Researcher: The target is a type II toxin-antitoxin system RelE/ParE family toxin from a Candidatus Woesearchaeota archaeon.

Target sequence: MFSLELSSHAIRFLNKADKALAKRIMERIKRLTENPYPSEMVRIENRKEKVYRIRVGDYRVLYTVDLPIIYILDIDKRESIYHK

Starting antibody Fv, with heavy (HC) and light (LC) chains each numbered sequentially: VH: EVQLVQSGAEVKKPGESLKISCKGSGYTNPYYLIGWVRQMPGKGLEWMGIIQLAYGETRYSPSFQGQVTISADKSISTAYLQWSSLKASDTAMYYCARFGKNNPSLEFWGQGTLVTVSS VL: DIVMTQSPDSLAVSLGERATINCKSSQSLYRIVNGKNDLAWYQQKPGQPPKLLIYWASTRASGVPDRFSGSGSGTDFTLTISSLQAEDVAVYYCQQLVSPTITFGQGTKVEIK

Predicted starting complex, target first:
Amino acid sequence: MFSLELSSHAIRFLNKADKALAKRIMERIKRLTENPYPSEMVRIENRKEKVYRIRVGDYRVLYTVDLPIIYILDIDKRESIYHK
Amino acid sequence: EVQLVQSGAEVKKPGESLKISCKGSGYTNPYYLIGWVRQMPGKGLEWMGIIQLAYGETRYSPSFQGQVTISADKSISTAYLQWSSLKASDTAMYYCARFGKNNPSLEFWGQGTLVTVSS
Amino acid sequence: DIVMTQSPDSLAVSLGERATINCKSSQSLYRIVNGKNDLAWYQQKPGQPPKLLIYWASTRASGVPDRFSGSGSGTDFTLTISSLQAEDVAVYYCQQLVSPTITFGQGTKVEIK
């Protein structure tokens, strides 16, 4: 199991989210500690650092892996058109 | 049940190469982490580095970066630790260890491989 | 790197008495994400590999006797053996996993007095 660390931004997001949403996102994040490379994962190109993305409903979770730690960098609502 | 079986003890001369192994069994998924720990005679535990078996990603402790190579063969669930040129100061017990399924700690340990490097 | 310092370096305790081992880290080991401290304790008996005793500072690993307990938070941690048994003669190590450069304490040797 990987260790898990959340950014200040991710923590603030989860604290502001309603209880059901925060639980869903957190459960999905915890699955990364068993498998940080799930089939739905996308590596974000054009970065020196290896940054990955998963989705939870309309939200995206950005993370990086620095063995044996997973760093959750950001959680935000995906806007369909303005970001890639 | 998770088991880690290491290769047998080695007696080597300075300047020789060596590759020791750690074979795992009883895994429920392929995304496990294997770490290597050195224990010099009469000394404490030293973290050397880690490998993720599925993709071969590694991270070394700064003290061991460039001193050893950690690798894996996922097809046989085996991690390796190797030296290109052994020194007498490499004489130690070497353990492999696996992180727990439900905790980020070294829950499963191999029996150790004693490496003796004598001039 | 996070420096882990154990005290004492060695400890002699009579059978059935309490043994107390301290571990101090150079940085906080507390994780806001789960409200836990990423500190583990290991036991190494002579001629054997290390064995995980405690993780998250206070959670006993499977099969570890109740006489072993961990406590503390932040930078100060304690392993307690409530009633020392002959089989508890070993070296004990603390270990942090807040930094990806994992570090162990120098070890505390526990002997029977």
């Amino acid at each position: 199991m990987f260790s898990l660390e959340l950014s200040s931004h991710a923590i603030r997001f989860l604290n502001k989210a309603d209880k059901a949403l925060a639980k869903r996102i957190m459960e999905r994040i915890k699955r990364l500690t068993e498998n940080p490379y799930p089939s739905e994962m996308v590596r974000i190109e054009n970065r020196k650092e290896k940054v990955y993305r998963i989705r939870v409903g309309d939200y995206r979770v950005l993370y990086t892996v620095d063995l044996p730690i997973i760093y959750i960098l950001d959680i935000d609502k995906r806007e369909s058109i303005y970001h890639k | 049940e998770v088991q880690l079986v290491q290769s047998g003890a080695e007696v080597k001369k300075p300047g020789e190469s060596l590759k020791i192994s750690c074979k795992g069994s009883g895994y429920t998924n392929p995304y496990y982490l294997i770490g290597w720990v050195r224990q010099m005679p009469g000394k404490g535990l030293e973290w050397m580095g880690i490998i993720q078996l599925a993709y071969g990603e590694t991270r070394y402790s700064p003290s061991f970066q460039g001193q050893v190579t950690i690798s894996a063969d996922k097809s046989i669930s085996t991690a390796y630790l190797q030296w290109s040129s052994l020194k007498a100061s490499d004489t130690a017990m070497y353990y492999c260890a696996r992180f727990g399924k439900n905790n980020p700690s070294l829950e499963f340990w191999g029996q150790g491989t004693l490496v003796t490097v004598s001039s | 790197d996070i420096v882990m310092t154990q005290s004492p370096d060695s400890l002699a305790v009579s059978l059935g008495e309490r043994a107390t081992i301290n571990c101090k880290s150079s940085q906080s080991l507390y994780r806001i994400v789960n409200g836990k401290n990423d500190l583990a304790w290991y036991q190494q008996k002579p001629g054997q590999p290390p064995k995980l005793l405690i993780y998250w500072a206070s959670t006993r690993a499977s099969g570890v006797p109740d006489r072993f307990s961990g406590s503390g938070s932040g930078t100060d941690f304690t392993l307690t053996i409530s009633s020392l048994q002959a089989e508890d003669v070993a070296v004990y190590y603390c270990q942090q996993l807040v930094s990806p450069t994992i570090t162990f304490g120098q070890g505390t040797k526990v002997e029977i007095k």

All structures and binding effects here are computed, not measured.

What happens with HC N103->D and LC P100->L? The asparagine grazes target M1, and the proline in CDR-L3 rests against target D66 and I69.

Modeller: Computed binding goes down, and the variant has no reliable placement on the target. Losing the rigid proline may loosen the loop, though the added charge could also be responsible.

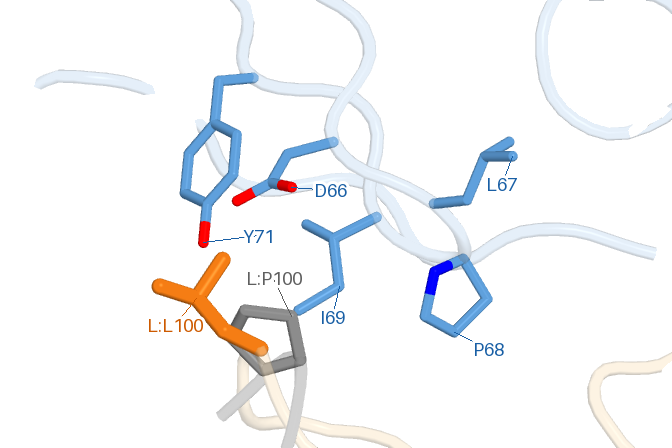
LC P100->L near target D66, P68 and I69, with the old side chain in gray, the new one in orange and target residues in blue. Each close-up shows one of several predicted models, with close polar atoms joined by dashes; some don't hold up in repeat predictions, and the text doesn't count them.

Researcher: How about HC Y55->H with HC R59->F, both in CDR-H2? The tyrosine lies against target Y37, while the arginine touches target L67 and forms a salt bridge with D66.

Modeller: Computed binding drops, and the docking becomes uncertain. Phenylalanine cannot pair with an aspartate's charge, a plausible cost that I can't separate from the histidine's effect.

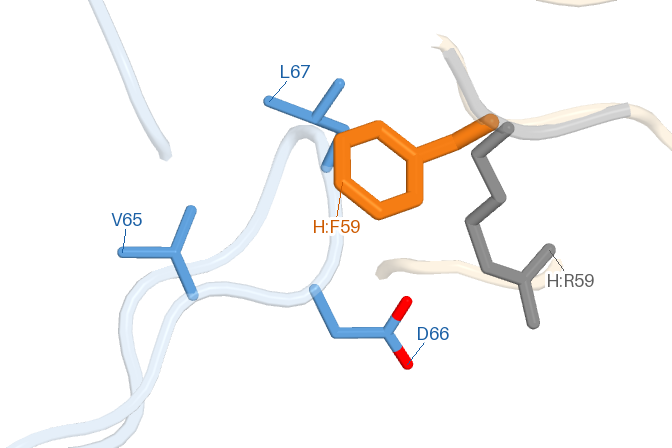
HC R59->F, laid onto the earlier pose, beside target V65, D66 and L67.

Researcher: Take HC Y31->K, L33->I and P104->A. The original residues contact target N35, the F2 and P68 pair, and S3, respectively.

Modeller: Together they send computed binding down, with no dependable structure to inspect. Even isoleucine might disturb the fit, since it branches closer to the backbone than leucine, but any of these could be the cause.

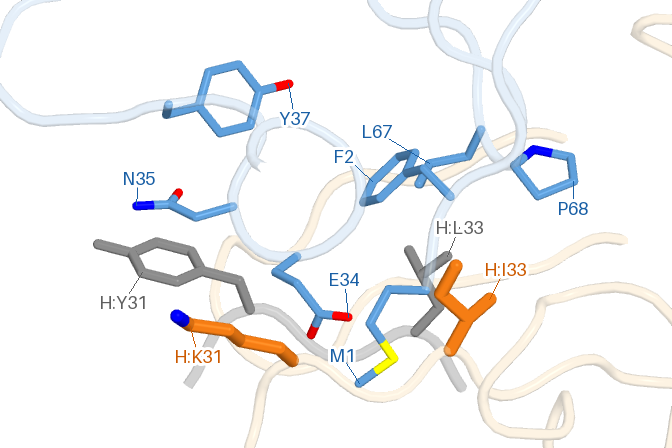
HC L33->I and Y31->K with target F2, N35 and P68.

Researcher: And HC Y55->V with HC N103->I, replacing the ring against target Y37 and the slight contact with target M1?

Modeller: Computed binding holds about level, so the starting sequence remains the working design. Valine only brushes Y37, and isoleucine is still marginal at M1. HC N29 gains a hydrogen bond to the backbone of target E34, while HC P104 loses its packing with target S3. The ring at HC 55 appears dispensable.

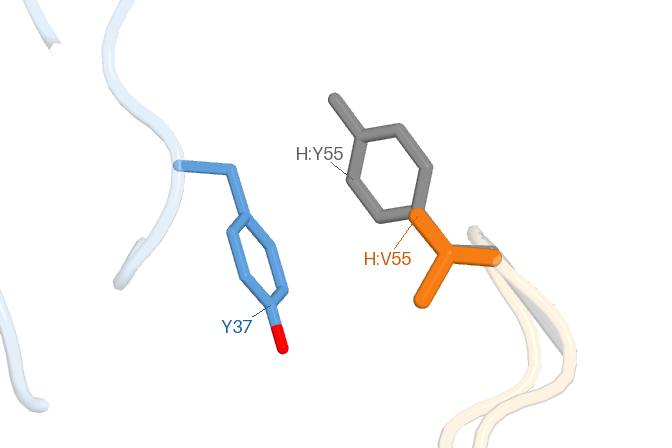
HC Y55->V next to target Y37.

Researcher: What about HC Y31->S and LC P100->D? The tyrosine meets target N35, and the proline meets target D66 and I69.

Modeller: Down goes computed binding, and the binder's position is unresolved. Serine offers much less surface than tyrosine, and the aspartate could be repelled by D66. Simply losing the proline might also matter, as with leucine there.

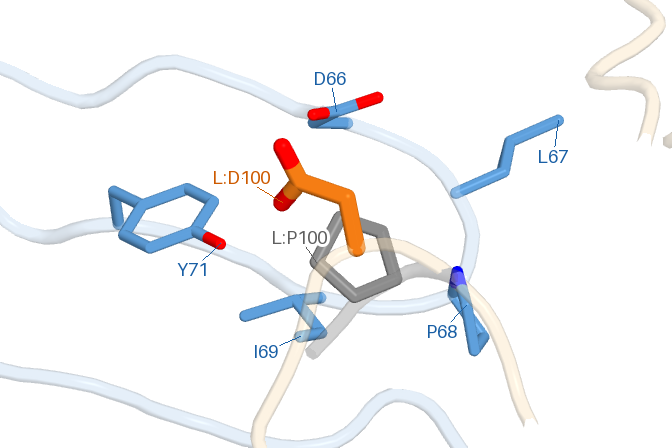
LC P100->D, overlaid on the earlier pose, near target D66 and I69.

Researcher: Suppose we combine HC Y31->W, HC Y55->D and LC V33->A. The tyrosines touch target N35 and Y37, and the valine in CDR-L1 sits against target L4 and L6.

Modeller: Computed binding falls, without a trustworthy model of the complex. Alanine may cover those strand leucines too thinly, or aspartate may be a poor neighbour for Y37. The tryptophan can't be judged separately.

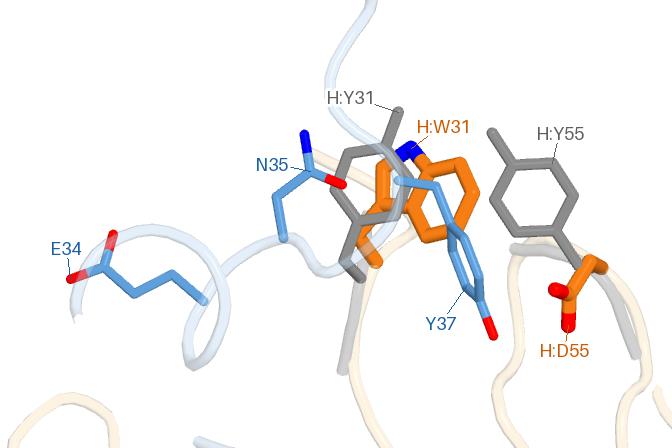
HC Y31->W and Y55->D, overlaid on the earlier pose, near target E34, N35 and Y37.

Researcher: What do HC P104->W, LC V33->L and LC S99->Y do? The proline contacts target S3, the valine contacts L4 and L6, and the serine skims I69.

Modeller: They take computed binding down and leave the binding geometry unclear. Each side chain grows, so crowding is possible. With both alanine and leucine appearing in weaker variants, valine may be the size that suits LC 33, though neither is isolated.

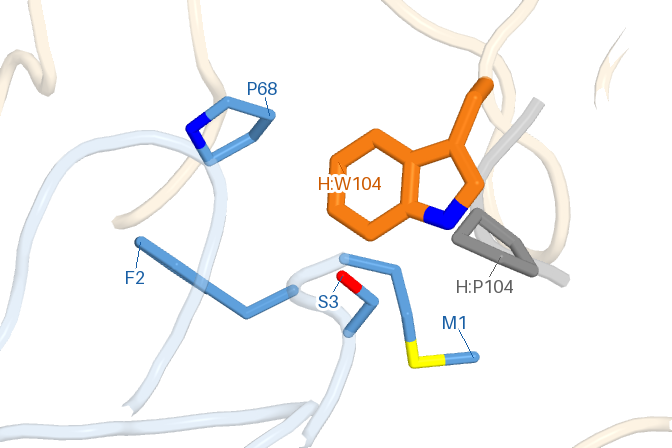
HC P104->W with target M1, F2, S3 and P68.

Researcher: Consider HC G100->V and LC L97->I. The glycine in CDR-H3 makes a backbone-to-backbone hydrogen bond with target M1, and the leucine touches target S3 and P68.

Modeller: Computed binding goes down, and no convincing arrangement emerges. Glycine can adopt backbone angles that valine resists, so that hydrogen bond may depend on it. The reshaped LC side chain could contribute too.

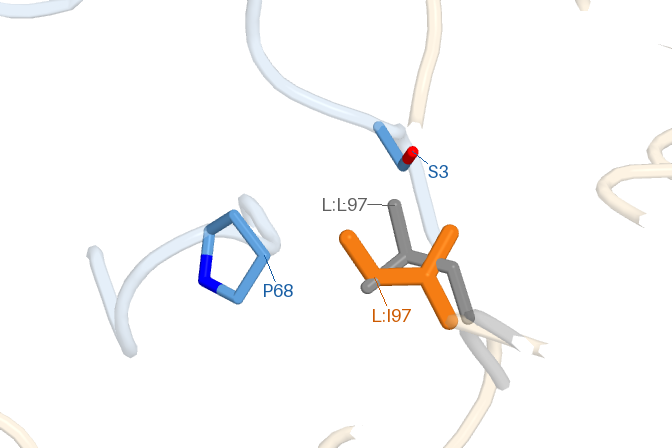
LC L97->I beside target S3 and P68.

Researcher: How does HC Q52->L fare with LC R31->L? The glutamine lies against target L67, and the arginine forms a salt bridge with target E5.

Modeller: Computed binding goes up, making this the working design. HC L52 reaches target F2 and Y37 as well as L67. LC L31 still touches E5 but has no charge to pair with it. HC E57 gains contact with L67 and loses its salt bridge to target K50. My inference is that leucine suits the hydrophobic patch at HC 52 well enough to outweigh the lost charge pairs.

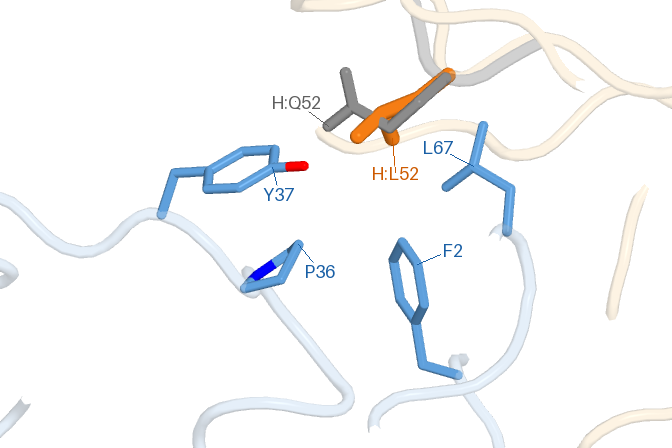
HC Q52->L among target F2, P36, Y37 and L67.

Researcher: From there, what about HC Y55->R and LC L31->R? The tyrosine now hydrogen-bonds to target N35 as well as touching Y37, and the leucine rests on target E5.

Modeller: Computed binding goes up sharply, and both substitutions carry forward. LC R31 restores the salt bridge to E5, while HC R55 keeps contact with Y37. The HC N29 bond to the target E34 backbone appears, although HC E57 lets go of target L67 and LC D38 loses its hydrogen bond to target S3. Having the salt bridge together with HC L52 probably helps, but HC R55 may share the credit.

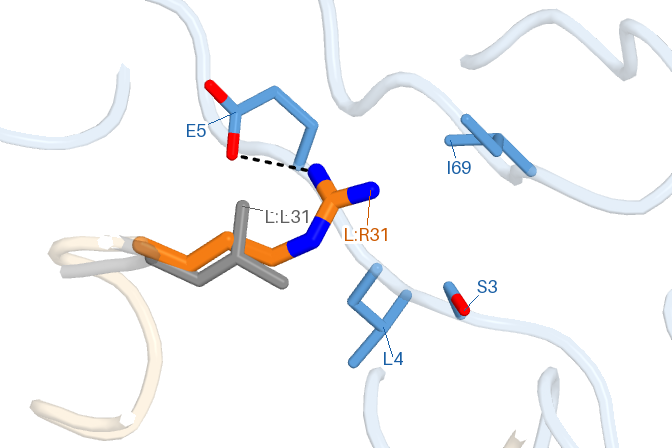
LC L31->R near target S3, L4, E5 and I69.

Researcher: Now take HC E57->W, HC G100->E and LC P100->N. The glutamate hydrogen-bonds to target Y37, the glycine bonds to the M1 backbone, and the proline contacts D66 and I69.

Modeller: Computed binding goes down steeply, and the binder docks differently. HC W57 lies against target F2, P36 and Y37, HC E100 just reaches P68, and LC N100 hydrogen-bonds to Y37. These contacts evidently don't replace the old ones. The glycine and proline may hold their loops in the shapes the earlier arrangement needs.

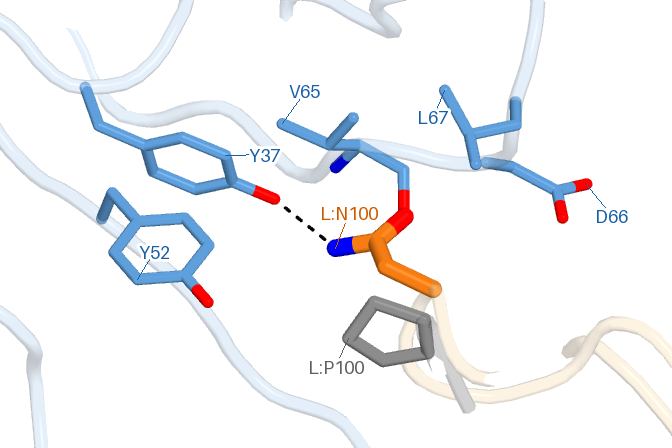
LC P100->N, with the old binder laid onto the new pose, near target Y37, Y52, D66 and L67.

Researcher: What comes of HC L53->V, E57->D and K101->D? The leucine has no consistent target contact, the glutamate bonds to target Y37, and the lysine grazes target M1.

Modeller: Computed binding rises, and the working design takes all of them. HC V53 still has no lasting contact, D57 only brushes target Y37 and L67, and D101 stays marginal at M1. The contacts don't explain the gain, though they suggest the hydrogen bond from HC 57 is expendable.

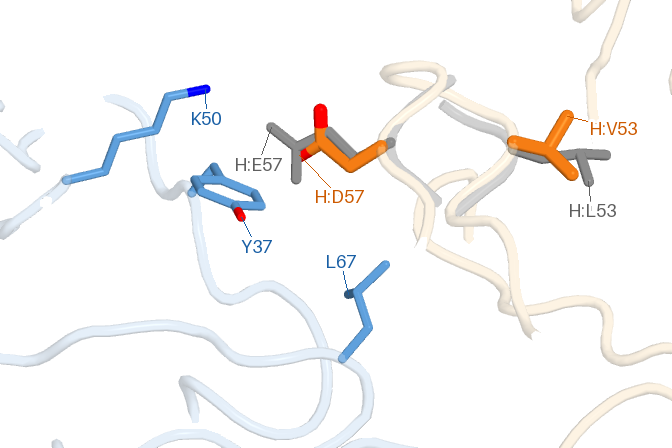
HC E57->D and L53->V with target Y37, K50 and L67.

Researcher: And HC L33->E with HC D101->T? The leucine in CDR-H1 sits against target F2 and P68, and the aspartate is at the fringe of target M1.

Modeller: There is a large fall in computed binding, and the complex can't be modelled with confidence. Burying a charge against phenylalanine and proline is the likeliest cause, although the threonine isn't tested alone.

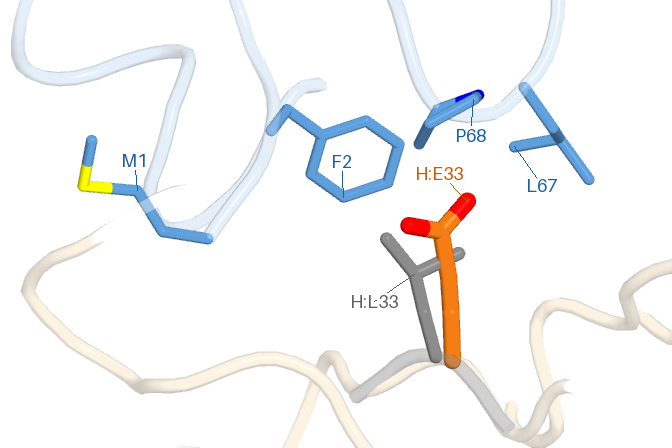
HC L33->E, laid onto the earlier pose, near target F2, L67 and P68.

Researcher: What about HC Y31->W with LC V98->F? The tyrosine now touches both target N35 and Y37, and the valine skims target I69.

Modeller: Computed binding goes up, so these join the working design. HC W31 keeps both contacts and adds a hydrogen bond to N35, while LC F98 only lightly meets target E5 and I69. Tryptophan's broad ring and hydrogen-bond donor plausibly suit this loop, though the phenylalanine may contribute. The earlier drop with HC W31 could reflect its companion substitutions or the different background.

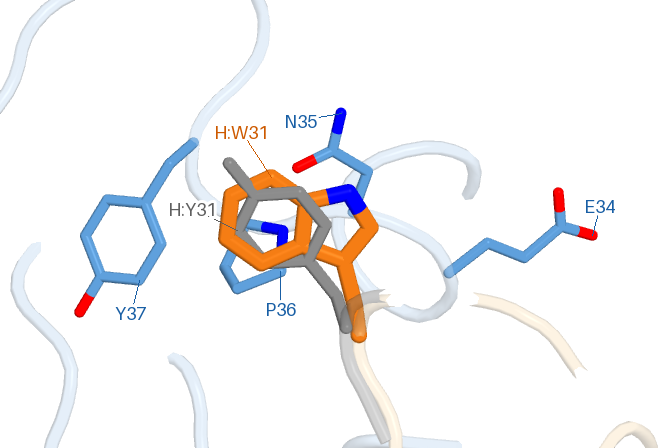
HC Y31->W beside target E34, N35, P36 and Y37.

Researcher: Consider HC I50->W and LC D38->H. The isoleucine lies against target L67 and P68, and the aspartate now hardly reaches target S3.

Modeller: Computed binding goes down heavily. HC W50 keeps P68 but loses L67, and LC H38 remains marginal at S3. HC L52 loses target F2, and HC R59 no longer packs against D66 or L67. HC W31 and L33 pick up target P36 and L67, respectively, but apparently too little to compensate. The bulky ring probably pushes its neighbours out of place.

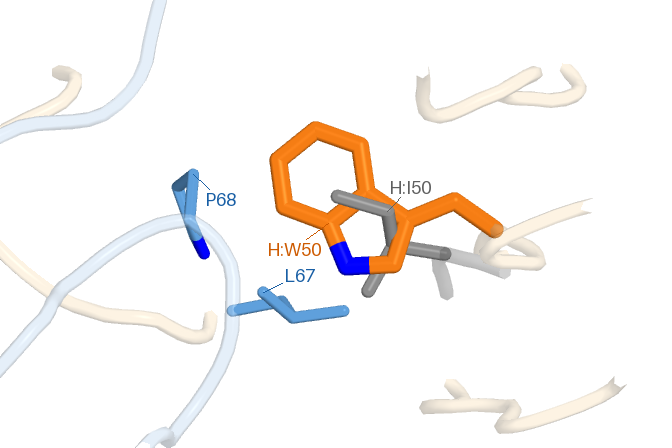
HC I50->W by target L67 and P68.

Researcher: How about HC L33->H with HC P104->W? The leucine contacts target F2 and P68, while the proline now just brushes target M1 and S3.

Modeller: Computed binding declines. HC H33 touches target F2, L67 and P68 and hydrogen-bonds to the M1 backbone, which HC W31 also bonds to. HC W104 spreads over target M1, F2, S3 and P68. However, HC G100 and LC W56 lose their hold on M1, and HC L52 loses target Y37. The new contacts seem to displace more useful ones.

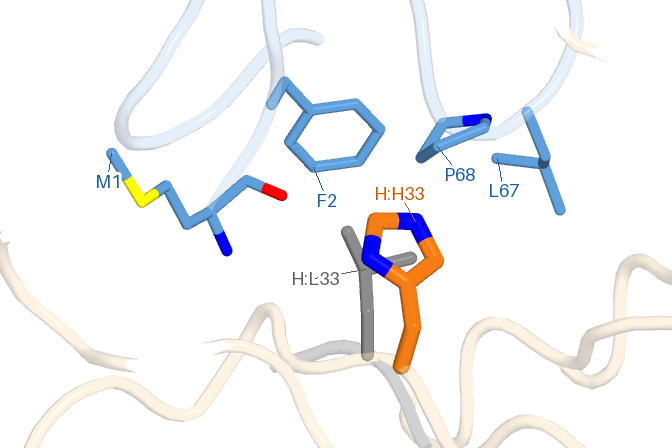
HC L33->H near target M1, F2, L67 and P68.

Researcher: Which design comes out best, and what does this target want from a binder?

Modeller: The best carries HC Y31->W, Q52->L, L53->V, Y55->R, E57->D and K101->D, plus LC V98->F. Its computed binding is far above the start's, and its interface is confidently predicted.

Its sequence is: VH: EVQLVQSGAEVKKPGESLKISCKGSGYTNPWYLIGWVRQMPGKGLEWMGIILVARGDTRYSPSFQGQVTISADKSISTAYLQWSSLKASDTAMYYCARFGDNNPSLEFWGQGTLVTVSS VL: DIVMTQSPDSLAVSLGERATINCKSSQSLYRIVNGKNDLAWYQQKPGQPPKLLIYWASTRASGVPDRFSGSGSGTDFTLTISSLQAEDVAVYYCQQLFSPTITFGQGTKVEIK

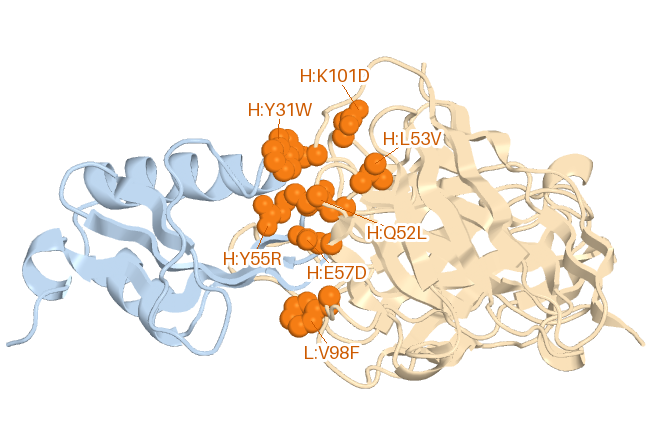
The whole final complex, with the target pale blue, the binder pale orange and the side chains that differ from the start as orange spheres.

Modeller: The predictions favor close hydrophobic cover of target F2, L67 and P68, using medium-sized side chains at HC L33, I50 and L52, with HC F99 and LC I102 also against P68. Around that core, they favor arginines at LC 31 and HC 59 for target E5 and D66, tryptophan at HC 31 for N35 and Y37, and valine at LC 33 for L4 and L6. HC R55 also covers Y37, and LC W56 covers M1.

They favor keeping HC G100 for its backbone bond to target M1 and LC P100 against D66 and I69. They disfavor charged or polar residues at HC 33 and bulky rings at HC 50 or 104, especially where added contacts displace established ones. Since every variant combines substitutions, these preferences for single positions remain inferences.